The target is a GAF domain-containing protein from Comamonadaceae.

Target sequence: MFLDYNPDDLDVRISELLVATCDSADPELPSAVPAVLRLLRTRLDMDVAFVSQIADGRRTIQAVDHAPGFDPLPAGTSDPVEETWCQHVIEGRLPERTENAAAYVKAGKAPDPGYPVGTLLSTPVRLPGGGVYGTLCCFSRGIHPEADIGRLRYTADLLASRLKPGTGKPASAG

Starting minibinder sequence: QDEISIEELELLIQAFRNFLYEEMEDEKRRRGMSEEDQEFLRELFNIFERFARRVIRRRLRRRRR

Backbone model:
Amino acid sequence: MFLDYNPDDLDVRISELLVATCDSADPELPSAVPAVLRLLRTRLDMDVAFVSQIADGRRTIQAVDHAPGFDPLPAGTSDPVEETWCQHVIEGRLPERTENAAAYVKAGKAPDPGYPVGTLLSTPVRLPGGGVYGTLCCFSRGIHPEADIGRLRYTADLLASRLKPGTGKPASAG
Amino acid sequence: QDEISIEELELLIQAFRNFLYEEMEDEKRRRGMSEEDQEFLRELFNIFERFARRVIRRRLRRRRR
Repeated sequence: MFLDYNPDDLDVRISELLVATCDSADPELPSAVPAVLRLLRTRLDMDVAFVSQIADGRRTIQAVDHAPGFDPLPAGTSDPVEETWCQHVIEGRLPERTENAAAYVKAGKAPDPGYPVGTLLSTPVRLPGGGVYGTLCCFSRGIHPEADIGRLRYTADLLASRLKPGTGKPASAG
Repeated sequence: QDEISIEELELLIQAFRNFLYEEMEDEKRRRGMSEEDQEFLRELFNIFERFARRVIRRRLRRRRR
């Protein structure tokens, strides 16, 4: 006998679970976000996956997973938005999927990140109320012509309810 | 901020299991979801279930103390 449930209700319940497991006041409960980033990075065969917050003119790395020996964007790293690839994607000036980011930098079409970037996926993390929290990004040093943006977009939508716009603190801060 | 109860977490785990077994099957037939996307969703829900069970175990330990 199937239980009848609405897919939108499931997304809400997943978001509640993510908040409960990621925003818990219990310091022994690990955040699920790094595990989600690791899944995304490994399934896309990439070197770095991160979620960022954009607030007060800055992009700040909130969580990151990376290949061993390559950590160009540690959690907490903060840069002015105009210097970030993320902001250009949000503004529609760069595509969400870029097969060869270095070519865009060489052509003067994108900011130079200061580290090697080949294939880059970047999508806004959009809150249900229409605001933009920041971005979910995934990139490799090499070229991956088959990298799929759909999984990145789904993951960004899933993470949106955990991350609040512009507060500087998670919703669980008390 | 209020923490989700153990009972609510158990209901969410059950809903995730129902989704994996039943909604995914229906979505496959109606929407043509790729096998790779289905496997990605299964792995994603397994992560959530694992963390939900950690929350349950931790809260039960606190009740014993």

Every structure and binding outcome described here is a computational prediction, not a measurement.

## Variant 1: L44N

In the starting design, the first parent, L44N replaces a leucine on the binder's second helix that rests against target V36, L39, Y154 and L158. The variant is predicted to bind far more weakly and is dropped. It has no reliable binding pose, so its new contacts are unknown. A polar amide is probably a poor substitute for leucine among these hydrophobic side chains.

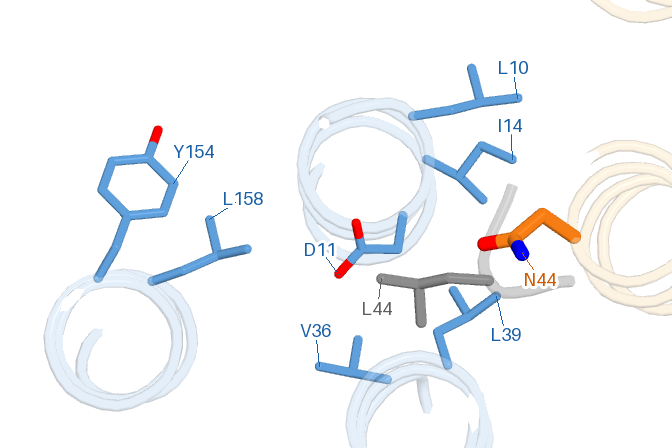
L44N is shown with the old side chain in gray, the new one in orange, and target L10, D11, I14, V36, L39, Y154 and L158 in blue. Throughout, dashed lines are the polar contacts of just the one model drawn; the text goes by what most predictions agree on, which may be fewer bonds.

## Variant 2: I47L and F48L

Two second-helix neighbors become leucine: I47, which contacts target A35, V36 and L39, and F48, which contacts target I14, L17, V36 and L158. Predicted binding is about the same, and the parent stays. Binder L47 keeps target A35 and V36, while binder L48 meets target I14, L17 and L18. Both positions remain hydrophobic, which may be why the pair is tolerated.

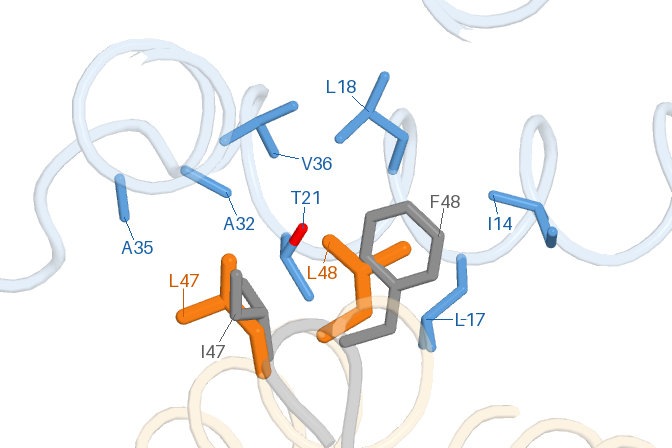
I47L and F48L appear with target I14, L17, L18, T21, A32, A35 and V36.

## Variant 3: E27L and V55I

E27L replaces a first-helix glutamate with no consistent target contact, and V55I enlarges a second-helix valine that touches target L29. This variant is predicted to bind more tightly and becomes the parent.

The pose shifts. Binder I55 now spans target L17, A20, T21 and L29, while binder L27 only grazes target L158. Binder E23 gains a salt bridge to target R162, and binder E39 loses one to target R43. Broader hydrophobic packing plausibly helps, but neither change can be credited alone.

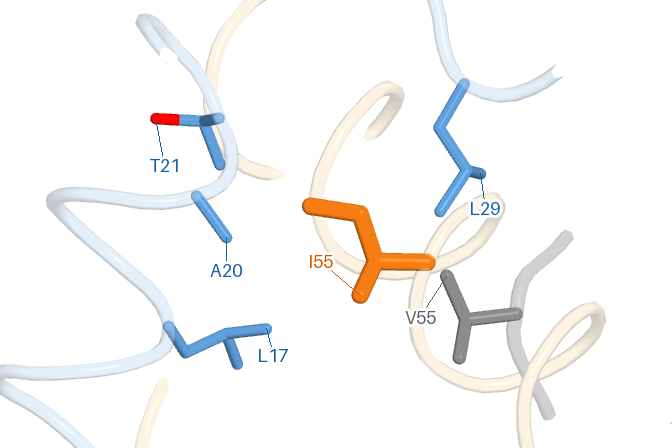
V55I is shown with target L17, A20, T21 and L29, with the old binder overlaid on the new pose.

## Variant 4: E43A

Binder E43, on the second helix, lies against target L39 and forms a salt bridge with target R43. Changing it to alanine is expected to reduce affinity sharply, so the parent is kept. No dependable pose emerges. Alanine has neither the charge nor the reach of glutamate, and either loss could be responsible.

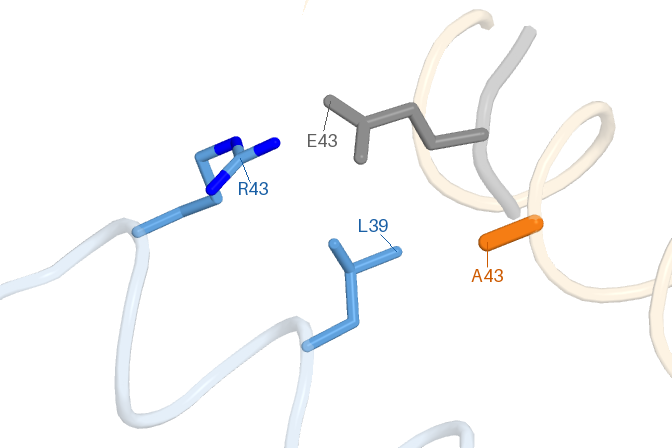
E43A is overlaid on the parent's pose beside target L39 and R43.

## Variant 5: L44F

L44F puts an aromatic ring in place of the leucine that now contacts target V36, L39 and L158. The variant is predicted to bind much worse and is discarded. It cannot be placed on the target with confidence. Since asparagine also fares badly here, the site seems to need leucine's size and shape as well as its hydrophobicity.

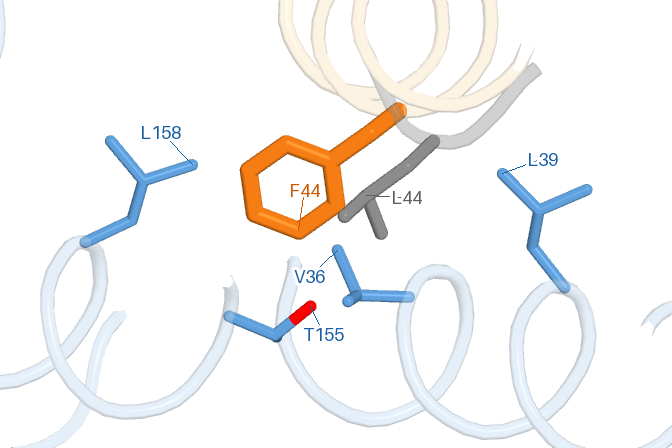
L44F appears with target V36, L39, T155 and L158.

## Variant 6: E36G

E36G removes a side chain early in the second helix that forms a salt bridge with target R151. Expected affinity hardly moves, and the change is not adopted. Glycine only brushes R151, and binder E23 loses its bridge to target R162. These ion pairs apparently add little in this parent, perhaps because water competes for the charges.

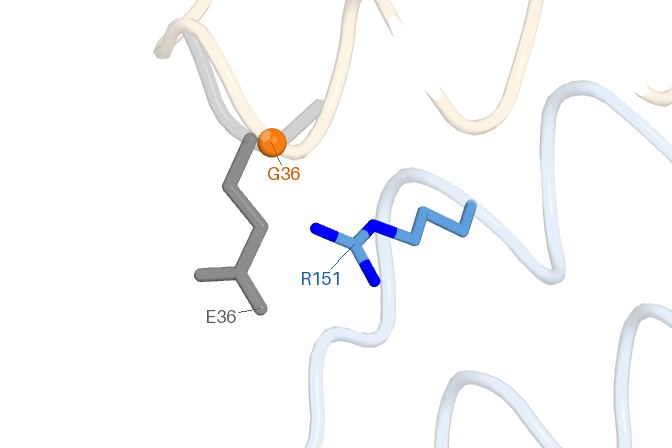
E36G is shown beside target R151.

## Variant 7: R31Y

Binder R31, late in the first helix, leans on target Y154. With tyrosine in its place, the design is predicted to bind far more tightly and becomes the parent.

Y31 lies against target R153 and Y154 and hydrogen-bonds to target D157. Nearby, binder L27 settles onto target L158, binder R30 forms a salt bridge with target D157, and binder D37 hydrogen-bonds to target Y154. A ring with a hydroxyl seems well suited to this mixed aromatic and charged patch, enough to outweigh lost salt bridges to target R151 and D26.

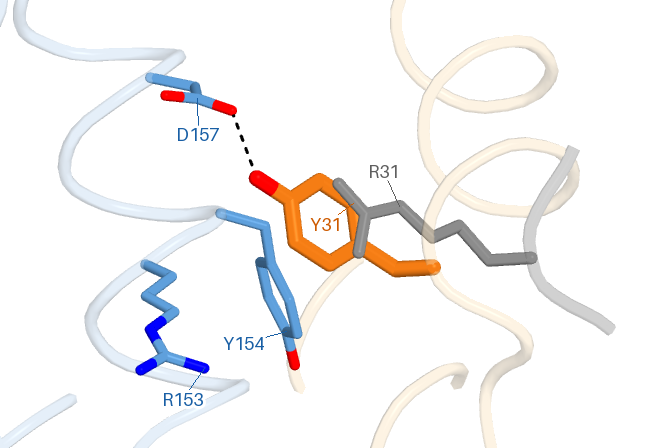
R31Y appears with target R153, Y154 and D157.

## Variant 8: L20Q

L20Q replaces a first-helix leucine that makes only glancing contact with target R162. The change is expected to enhance affinity and is carried forward. Glutamine hydrogen-bonds to R162, probably giving the arginine a polar partner that leucine cannot supply. Elsewhere, binder A15 replaces binder F16 against target I14, and binder F48 reaches target L159.

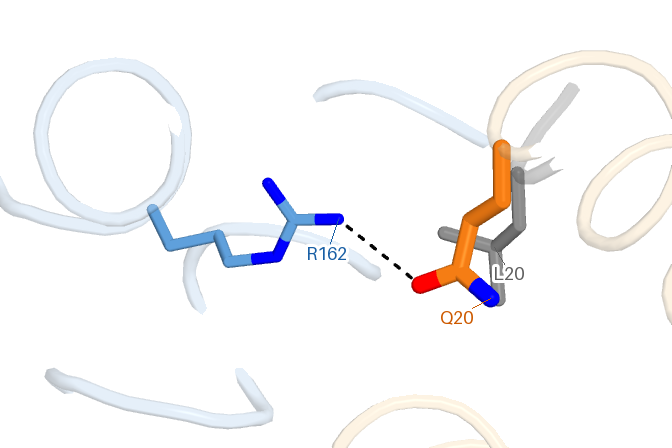
L20Q is shown beside target R162.

## Variant 9: E35K

E35K reverses the charge of a second-helix residue with no stable target contact. Predicted binding is essentially unchanged, and the parent stays. Lysine finds no partner either, which likely explains why either charge is acceptable.

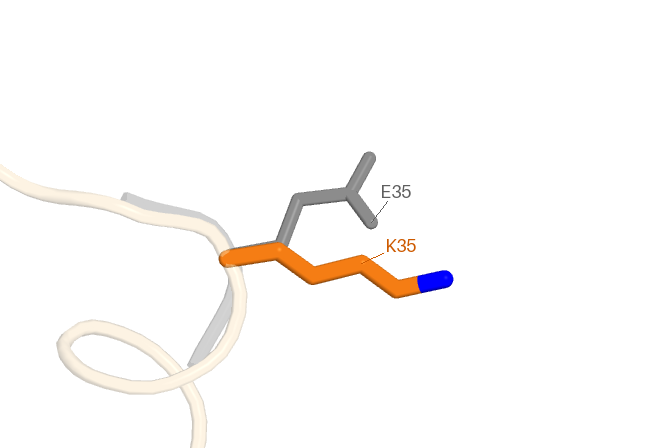
E35K is shown with no target residue near enough to draw.

## Variant 10: Q20T

Q20T substitutes threonine for the binder glutamine that hydrogen-bonds to target R162. The result is predicted to bind far more weakly, so glutamine is retained. Threonine makes no lasting target contact and the pose moves, separating binder A15 from target L10 and I14, and binder F16 from target L18, although other contacts form. Polarity alone seems insufficient: threonine is probably too short to reach R162, and its branched side chain is less favorable in a helix.

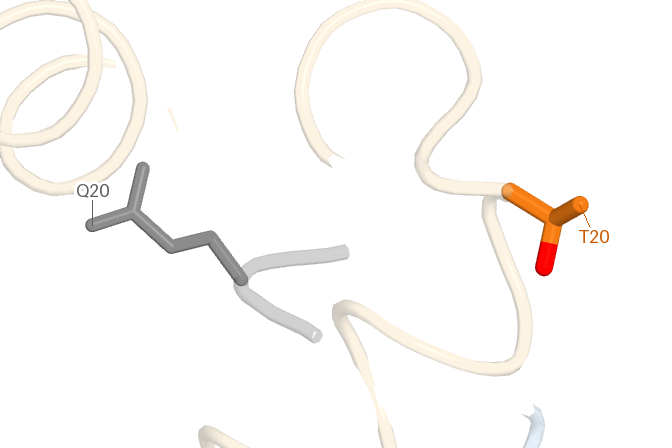
Q20T is shown with the old binder overlaid on the new pose and no target residue within drawing range.

## Variant 11: E36D

E36D shortens the binder glutamate that, in this parent, again pairs with target R151. The variant is predicted to bind about as well and is not kept. Aspartate preserves the salt bridge, though the earlier glycine result suggests that little depends on it.

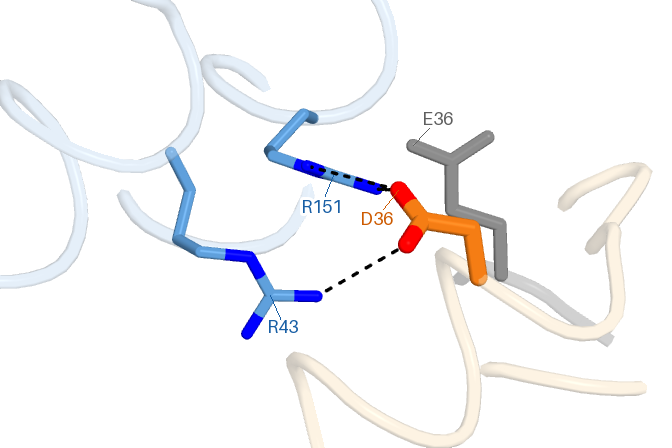
E36D appears with target R43 and R151.

## Variant 12: L11I

Binder L11, on the first helix, touches target Y5 and L10. Switching to isoleucine leaves expected affinity about level, and the parent stands. I11 retains only the L10 contact, suggesting that contact with target Y5 is dispensable here.

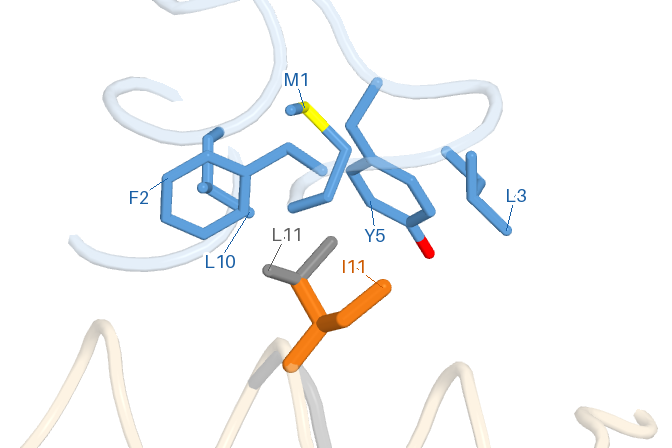
L11I is shown with target M1, F2, L3, Y5 and L10.

## Variant 13: L60V

L60V trims a residue in the binder's C-terminal loop that has no regular contact with the target. It is predicted to bind neither better nor worse, so leucine remains. Valine also stays off the interface, and the loss of contact between binder R54 and target P30 has no evident cost.

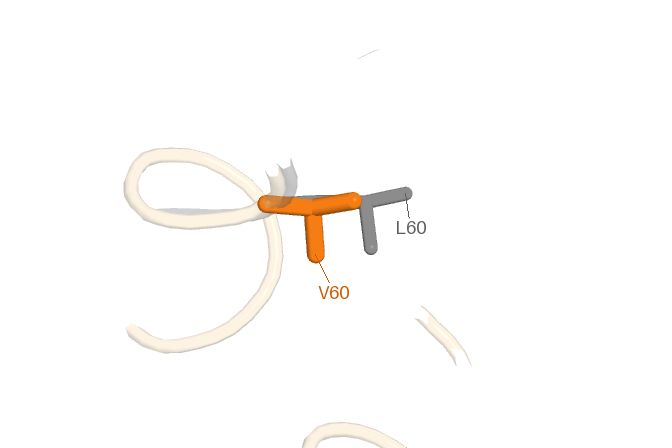
L60V appears with no target residue close enough to include.

## Variant 14: F51A

F51A removes a second-helix ring that covers target T21, P30, S31 and A32. Predicted affinity is similar, and the parent is retained. Alanine touches only target T21. The contacts do not explain why losing so much packing costs so little.

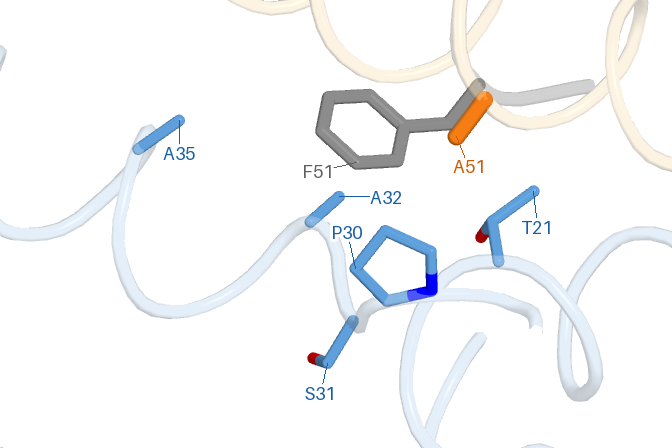
F51A is shown with target T21, P30, S31, A32 and A35.

## Variant 15: L11I and F19H

This variant combines two first-helix changes: L11I, at a residue touching target Y5 and L10, and F19H, at one touching target I14 and L18. Together they are expected to leave affinity much as it is, and neither is adopted. Both new side chains keep those partners, presumably because they resemble the old ones in bulk.

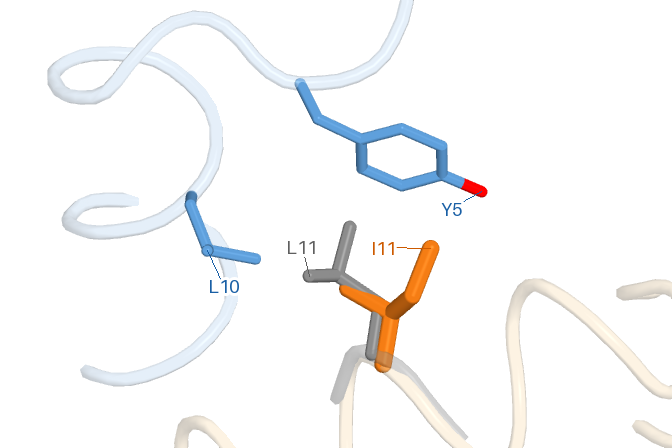
L11I appears with target Y5 and L10.

## Variant 16: F19H

F19H alone replaces the binder phenylalanine lying against target I14 and L18. Binding is predicted to match the parent's closely, and phenylalanine stays. Histidine contacts the same residues, so a more polar ring appears to serve about equally well.

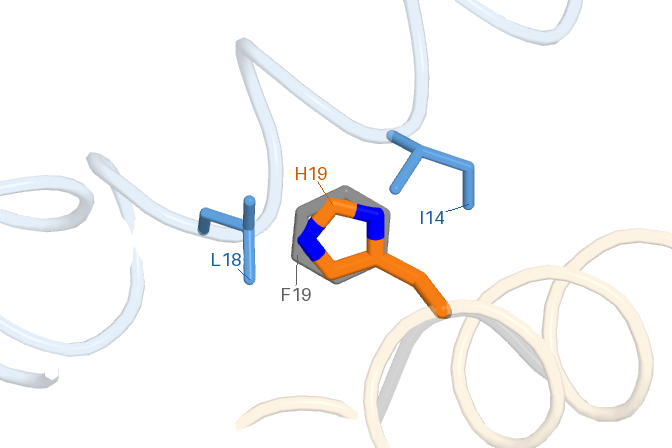
F19H is shown with target I14 and L18.

## The resulting design

The best design is variant 8, which carries L20Q, E27L, R31Y and V55I. It is predicted to bind far more tightly than the starting design, with a confidently modelled interface.

Final sequence: QDEISIEELELLIQAFRNFQYEEMEDLKRRYGMSEEDQEFLRELFNIFERFARRIIRRRLRRRRR

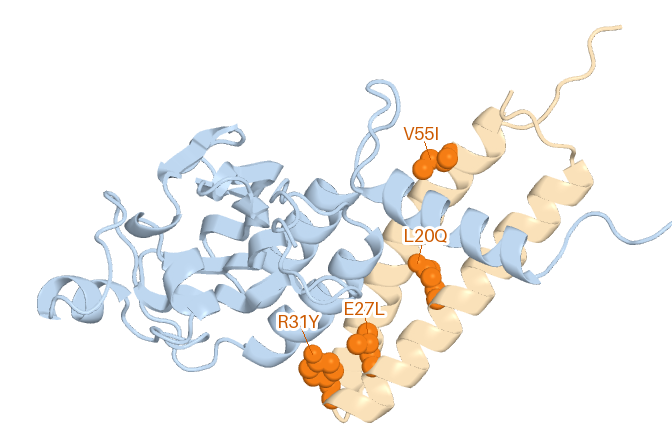
The whole final complex shows the target in pale blue, the binder in pale orange, and side chains that differ from the start as orange spheres.

## What this target wants

The predictions favor two helices with a hydrophobic face and well-placed polar partners. On the binder's second helix, they favor leucine at 44, against target V36 and L39, and glutamate at 43, paired with target R43. Binder F40, I47 and F48 extend the hydrophobic contact, although F40 is untested and the other two tolerate a joint change to leucine. On the first helix, they favor tyrosine at 31 for target R153, Y154 and D157, and glutamine at 20 for target R162. Binder L27 and I55 are favored as a pair.

The changes to avoid, all predicted to weaken binding greatly, are a polar amide or bulky ring at binder position 44, truncation at 43, and a short, branched threonine at 20. The substitutions tried at binder positions 11, 19, 35, 36, 51 and 60 have little predicted effect, so these positions appear to offer the most freedom.